Scientist: A phenylalanine stands out from the sheet of our target, an AsnC/Lrp transcription regulator ligand binding domain-containing protein from a Candidatus Bathyarchaeota archaeon. An 85-residue minibinder is modelled against it.

The target reads: MASAFVVIKVENREVEKVYADLVALSEVTEAHVIDGIYEVFLLVSTETMSAIEELVQKQIEQIEGVISTLTLIILDPDSKSTSEEIPLATAI

The starting binder reads: NNPNARYFRIWHSGNAGDEREEYLDILMILFRILKRDEKEEREKRKKLFSFAQSMYEVAVENGILSEEEIKEIERLIEEVSRKLQ

This is the structural model for those sequences.
């Protein structure tokens, strides 16, 4: 299982609609409307890290009103992520 | 859920900014959510707090926070801890 935070910039006046579309996604376990640079915060869970990328690119970013996203993948030492994954936390 | 979890960024749209600032932005967003006076879904709030603490530990371990940021986040951790009992 893989988890990520996804923060989403949303067009003015579209936040409520985008929020509703996001909470309908089965991979979204938490969603919050927030203030600041981003308008929505998500916690998502999928089977694999590559499934997170598919969720973001093919579903979240395709929602009308979504301007951009930033995803922070949560790595769990106990997870089996070695064969498919993007380079590790050394980028921090 | 695992306190030893590590974090990294995948950029899916828009141009990536400073990765440290983006990591910190997400961490501070977590604390803003946790500071809200919401009494529902206590287990979800505890889960988010656990993630925020893990992100903070990783940030300290990697030396990416200033002394001012450390003081501020330590205060936030104490405040949220009191709210969650």
């Amino acid at each position: 299982m893989a988890s990520a935070f996804v923060v989403i910039k949303v067009e003015n006046r579209e936040v409520e609609k985008v929020y509703a579309d996001l909470v309908a996604l089965s991979e979204v376990t938490e969603a919050h409307v927030i203030d600041g640079i981003y308008e929505v915060f998500l916690l998502v869970s999928t089977e694999t890290m590559s499934a997170i990328e598919e969720l973001v690119q093919k579903q979240i970013e395709q929602i009308e009103g979504v301007i951009s996203t930033l995803t922070l993948i949560i790595l769990d030492p106990d997870s089996k992520s070695t064969s498919e994954e993007i380079p590790l936390a050394t980028a921090i | 859920n695992n306190p030893n979890a590590r974090y990294f960024r995948i950029w899916h749209s828009g141009n990536a900014g400073d990765e440290r600032e983006e990591y910190l932005d997400i961490l501070m967003i977590l604390f803003r959510i946790l500071k809200r006076d919401e009494k529902e879904e206590r287990e979800k709030r505890k889960k988010l707090f656990s993630f925020a603490q893990s992100m903070y530990e990783v940030a300290v371990e990697n030396g990416i926070l200033s002394e001012e940021e450390i003081k501020e986040i330590e205060r936030l951790i104490e405040e949220v801890s009191r709210k969650l009992q």

Colleague: That is target F5. All structures and binding changes here are computed, with no laboratory measurement behind them.

Scientist: What does L48N do in the binder's second helix?

Colleague: Predicted affinity falls sharply. The leucine rests against target E30. Asparagine hydrogen-bonds to it instead, but the binder shifts, bringing its own E40 near that like charge. The new bond apparently cannot replace nonpolar contact.

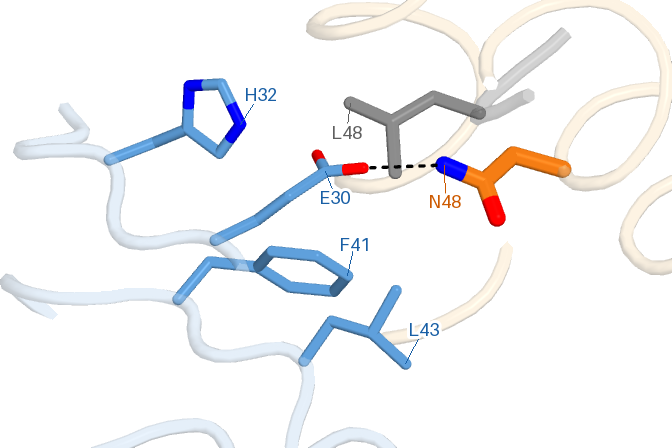
Binder L48N near target E30, H32, F41 and L43, with the old side chain gray, the new orange and target residues blue. The close-ups each come from a single predicted structure, whose polar contacts are dashed; the text goes by what most predictions agree on, which may be fewer bonds.

Scientist: And I64W, in a binder loop?

Colleague: The calculation favors it, making this the working design. Isoleucine touches target I92, while tryptophan finds no lasting partner, so the benefit seems indirect. The binder repositions: its Y7 meets target P77, and its W11 reaches target V56 and hydrogen-bonds to E53. Binder S13 loses its bond to target T69's backbone.

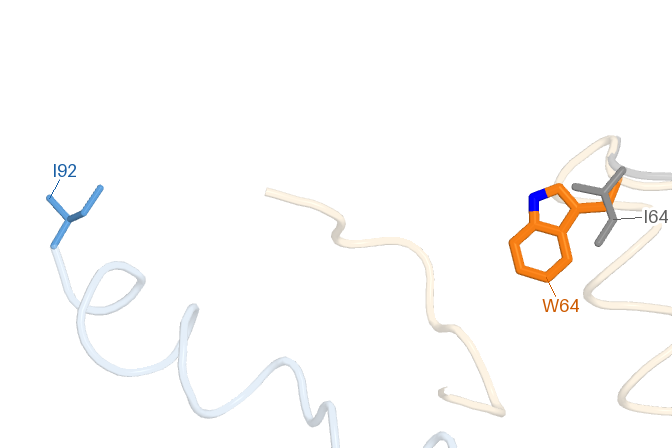
Binder I64W beside target I92.

Scientist: What about Y7S/F51Y?

Colleague: Predicted affinity rises, and both substitutions join the working design. In the binder's strand, serine keeps the backbone pairing with target L75 but gives up P77. In the second helix, tyrosine adds target L43 to the phenylalanine's partners, F5 and I74. Binder R6 also gains a salt bridge to target D76. Neither substitution can be credited alone.

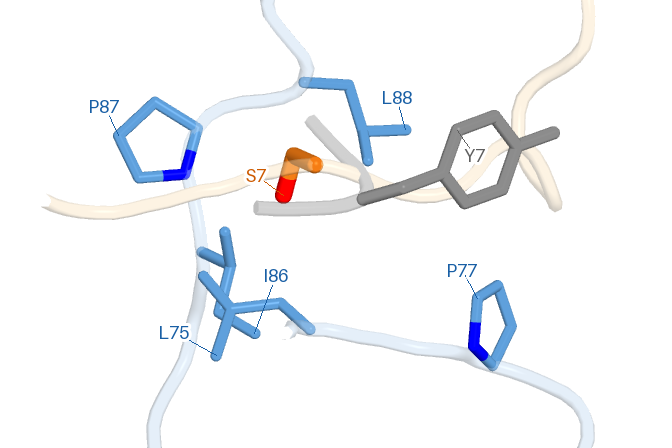
Binder Y7S near target L75, P77 and L88.

Scientist: How does I26W fare in the first helix?

Colleague: It is strongly disfavored by the calculation. Isoleucine nestles among target F5, V7, L70 and L72. Tryptophan reaches more neighbors, but binder I10, W11 and S13 lose contacts, suggesting that its bulk disturbs the strand.

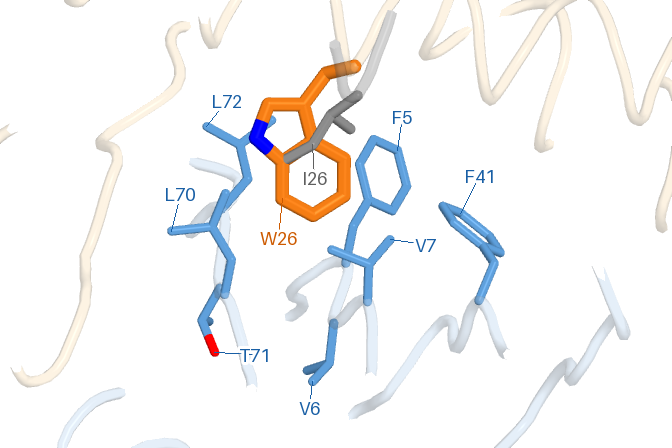
Binder I26W among target F5, V7, L70 and L72.

Scientist: And I10L/E40M?

Colleague: Predicted affinity is about the same, so neither is kept. Leucine in the strand covers target L70 and L72 as isoleucine does. Methionine in the loop merely grazes target E30 and H32, where glutamate has no regular contact.

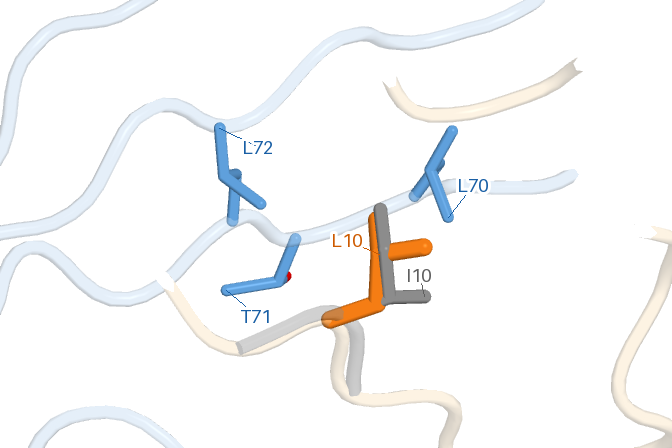
Binder I10L beside target L70, T71 and L72.

Scientist: What happens with I33V, in the first helix?

Colleague: The calculation is indifferent, and isoleucine stays. The shorter valine keeps target H32 but lets go of I34 and F41, and binder L48 also leaves F41. Those contacts seem to have some slack.

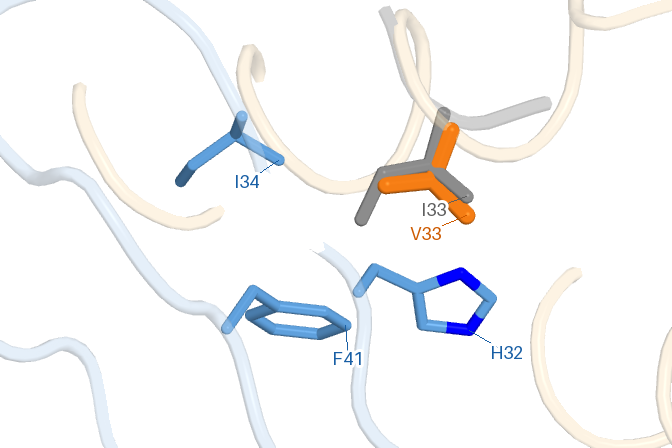
Binder I33V near target H32, I34 and F41.

Scientist: And W11H/Y51M?

Colleague: Predicted affinity falls. Histidine preserves the backbone pairing with target T71, but loses tryptophan's hydrogen bond to E53 and its reach to V56 and Q57. Methionine holds target F5 and I74 but drops L43. Either loss of a large ring could be responsible.

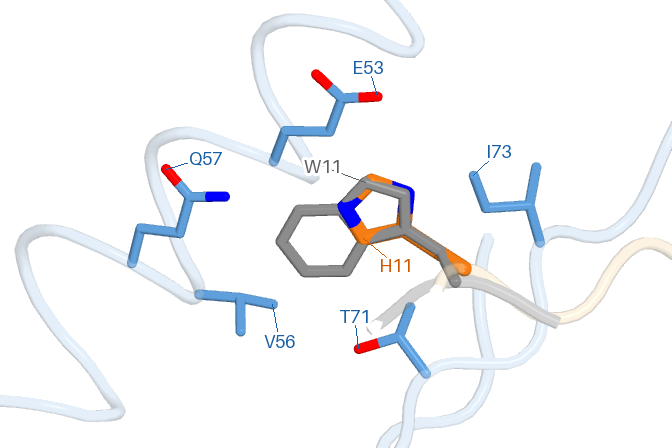
Binder W11H among target E53, V56, Q57, T71 and I73.

Scientist: What does Y51W give?

Colleague: No real change in predicted affinity, so tyrosine remains. Both rings lie against target F5, L43 and I74. This patch seems to accept a larger aromatic without rewarding it.

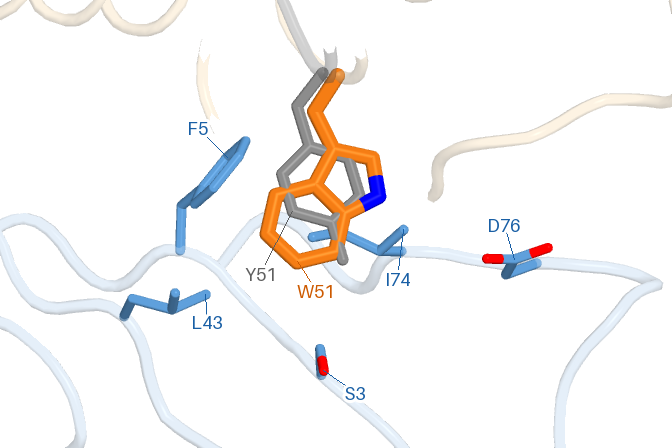
Binder Y51W beside target F5, L43 and I74.

Scientist: And the step G17P/Y51D?

Colleague: The calculation heavily disfavors it. Aspartate retains only target F5, and binder W11 and S13 lose contacts. A charge on that hydrophobic patch is a plausible cause. Position 17 stays clear of the target either way, but proline could also strain its loop.

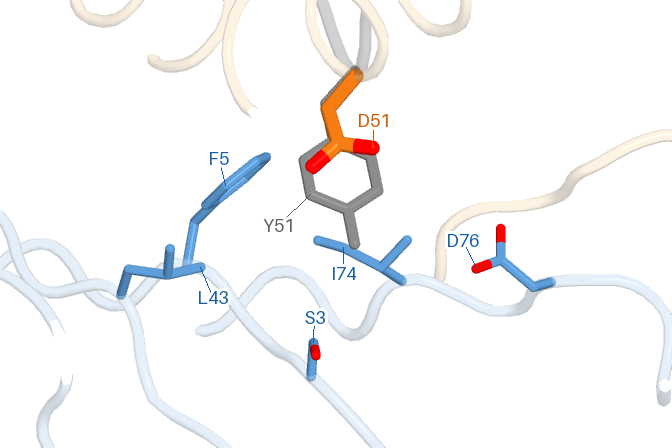
Binder Y51D near target F5, L43 and I74.

Scientist: How about R9D/E22V?

Colleague: Predicted affinity drops. Strand position 9 still pairs with target I73's backbone, and helix position 22 still meets target L70. Yet binder I26 loses target F5 and L70, and binder S13 loses target Q57. The contacts don't reveal which substitution causes that.

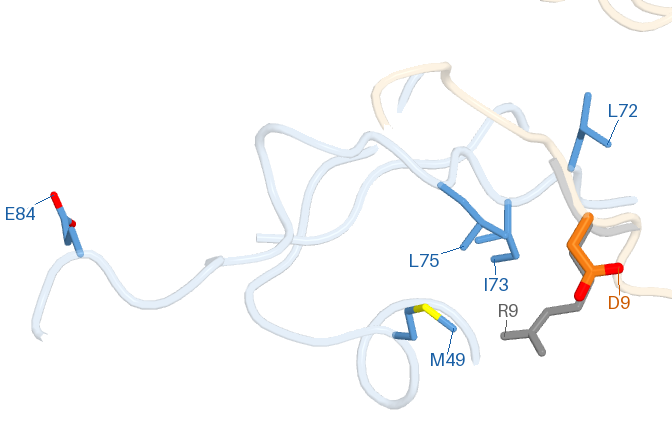
Binder R9D near target L72, I73 and L75.

Scientist: And N15P/I33V?

Colleague: Predicted affinity holds level, and the pair is left behind. Loop position 15 has no stable contact before or after. Valine again gives up target I34 and F41, as it does alone, so the proline appears harmless.

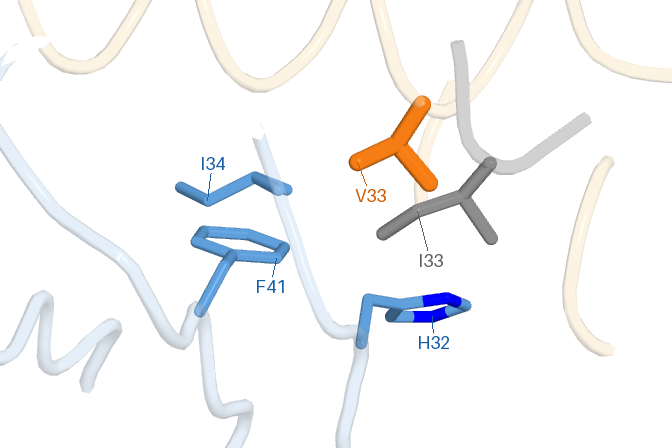
Binder I33V with target H32, I34 and F41.

Scientist: What does S7G do?

Colleague: It is disfavored by the calculation. The backbone bond to target L75 survives, but binder R6 loses its salt bridge to target D76. Glycine's flexibility may loosen this end of the strand.

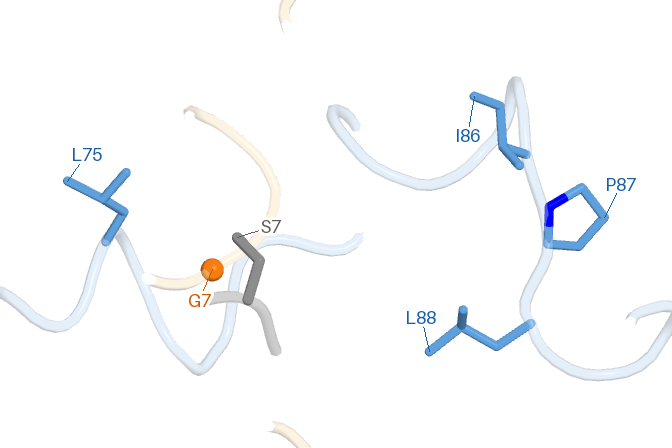
Binder S7G near target L75 and L88.

Scientist: And I26Y/R36L?

Colleague: Predicted affinity falls steeply. Tyrosine adds hydrogen bonds to the target's backbone, but binder I10, Y23 and I29 lose target L70, L72 and F41 respectively. That resembles the crowding inferred for tryptophan. Leucine also removes the loop arginine's bond to target V33's backbone, so the blame may be shared.

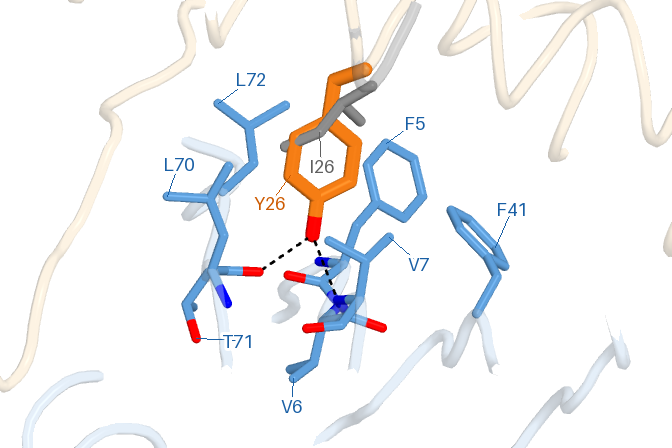
Binder I26Y among target F5, V7, F41, L70 and L72.

Scientist: What about K44R in the second helix?

Colleague: The calculation has no clear preference, so lysine stays. It lies against target E30, whereas arginine only brushes T29 and E30. The swap preserves the charge, which may explain the tolerance.

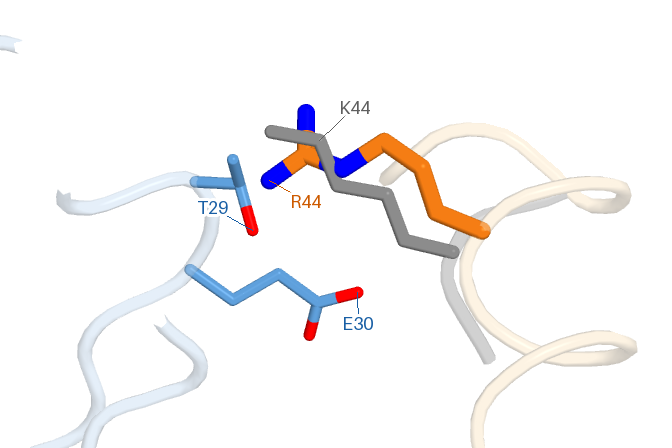
Binder K44R beside target T29 and E30.

Scientist: And L48M/W64L?

Colleague: Predicted affinity barely moves, and neither is adopted. Methionine keeps target F41 but leaves E30. Leucine at 64 regains target I92, which binder Y23 now touches too, while binder W11 loses its bond to target E53. Gains and losses may cancel.

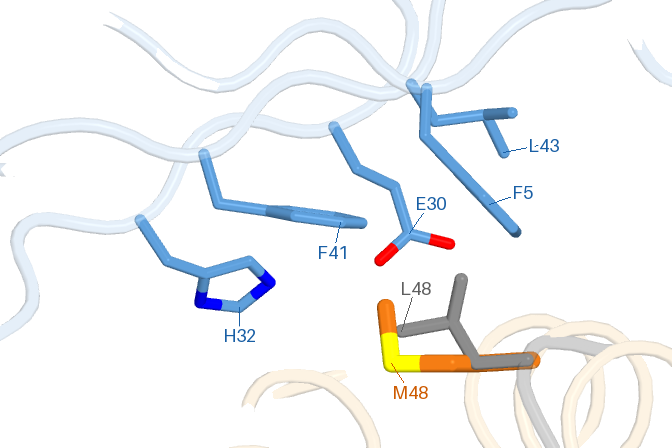
Binder L48M near target E30, F41 and L43.

Scientist: How does the binder's E61S/N62L fare?

Colleague: It is neutral in the calculation and is not carried forward. These second-helix positions make no persistent target contact with either set of side chains.

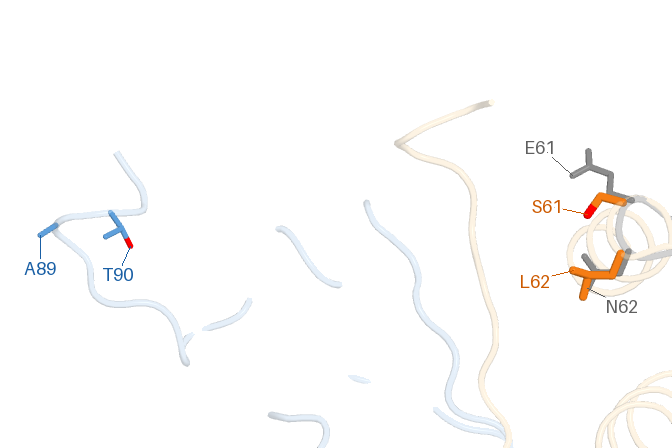
Binder E61S/N62L with target A89 and T90.

Scientist: And N1I/Y23K?

Colleague: Predicted affinity is much lower. The binder's first residue stays off the target. Lysine in the first helix still reaches target L72, but binder R6 and W11 lose their bonds to target D76 and E53. A charged chain probably covers leucine less well than a ring, though this step doesn't isolate it.

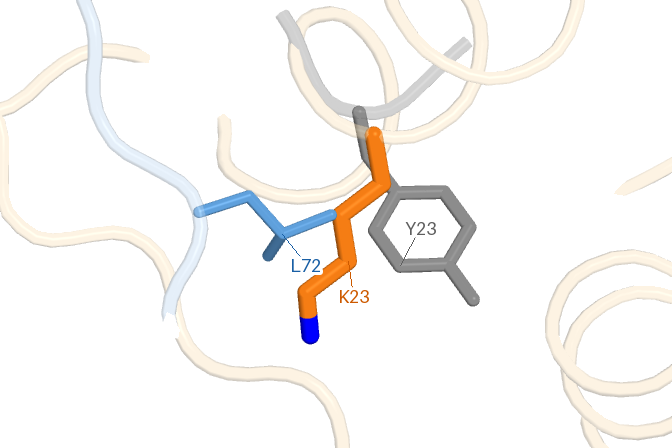
Binder Y23K beside target L72.

Scientist: What about Y23D alone?

Colleague: The calculation disfavors it by a wide margin. Aspartate scarcely reaches target L72, and the binder moves. Its F8 finds target E53, V56 and T71, while its R6 and S7 lose target D76 and L75. The tyrosine may help keep the strand aligned.

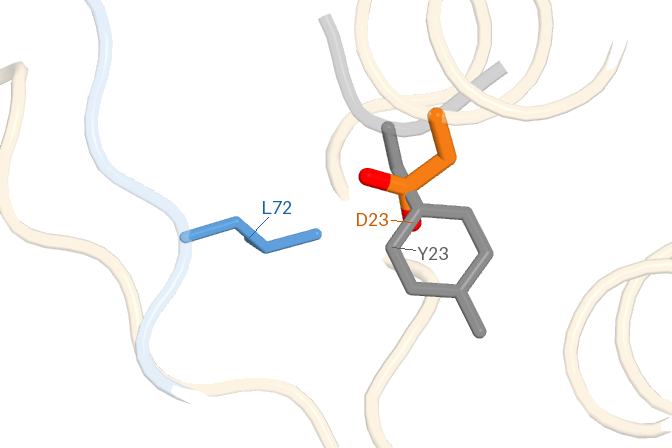
Binder Y23D beside target L72.

Scientist: And L30Y, in the same helix?

Colleague: A large fall in predicted affinity follows. Tyrosine contacts target F5 and F41 just as leucine does, but binder W11 loses target I73 and the E53 bond, and binder S13 loses target Q57. The ring is probably too big for the space.

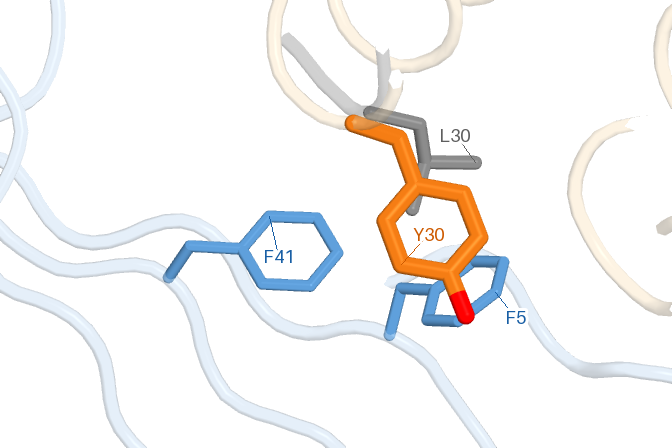
Binder L30Y against target F5 and F41.

Scientist: Which design comes out best?

Colleague: The one carrying Y7S/F51Y/I64W. Its predicted affinity is far above the start's, and its interface is modelled with confidence.

Its sequence is: NNPNARSFRIWHSGNAGDEREEYLDILMILFRILKRDEKEEREKRKKLFSYAQSMYEVAVENGWLSEEEIKEIERLIEEVSRKLQ

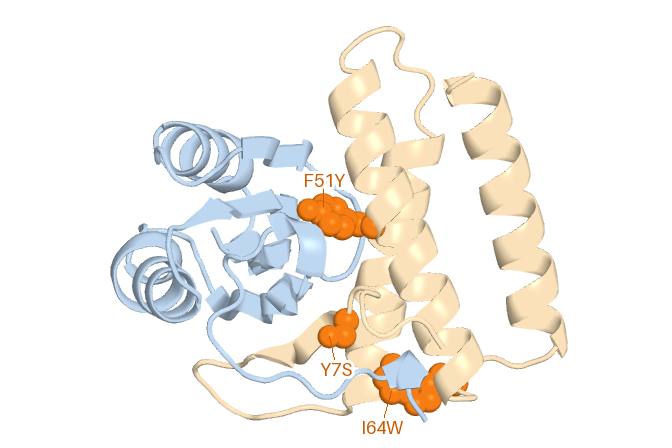
The final complex, with the target pale blue, the binder pale orange and side chains that differ from the start as orange spheres.

Scientist: So what does this target want from a binder?

Colleague: The predictions favor a strand whose positions 7, 9 and 11 pair with the backbone of target L75, I73 and T71. Along it, the best design has R6 bridging to target D76, serine rather than glycine at 7, and W11 reaching target E53, V56 and Q57.

They also favor closely fitted hydrophobic cover over target F5, V7, F41, L43, L70, L72 and I74. That means aliphatic side chains at binder 26 and 30, tyrosine at 23, an aromatic at 51, and leucine or perhaps methionine at 48. Tryptophan at 64 helps in the calculation without a lasting contact, while 33 and 44 tolerate conservative swaps.

The things to avoid, by these predictions, are large rings at 26 or 30, asparagine at 48, and charge at 23 or probably 51. Extra contacts at one position tend to be a poor trade when the strand loses its own.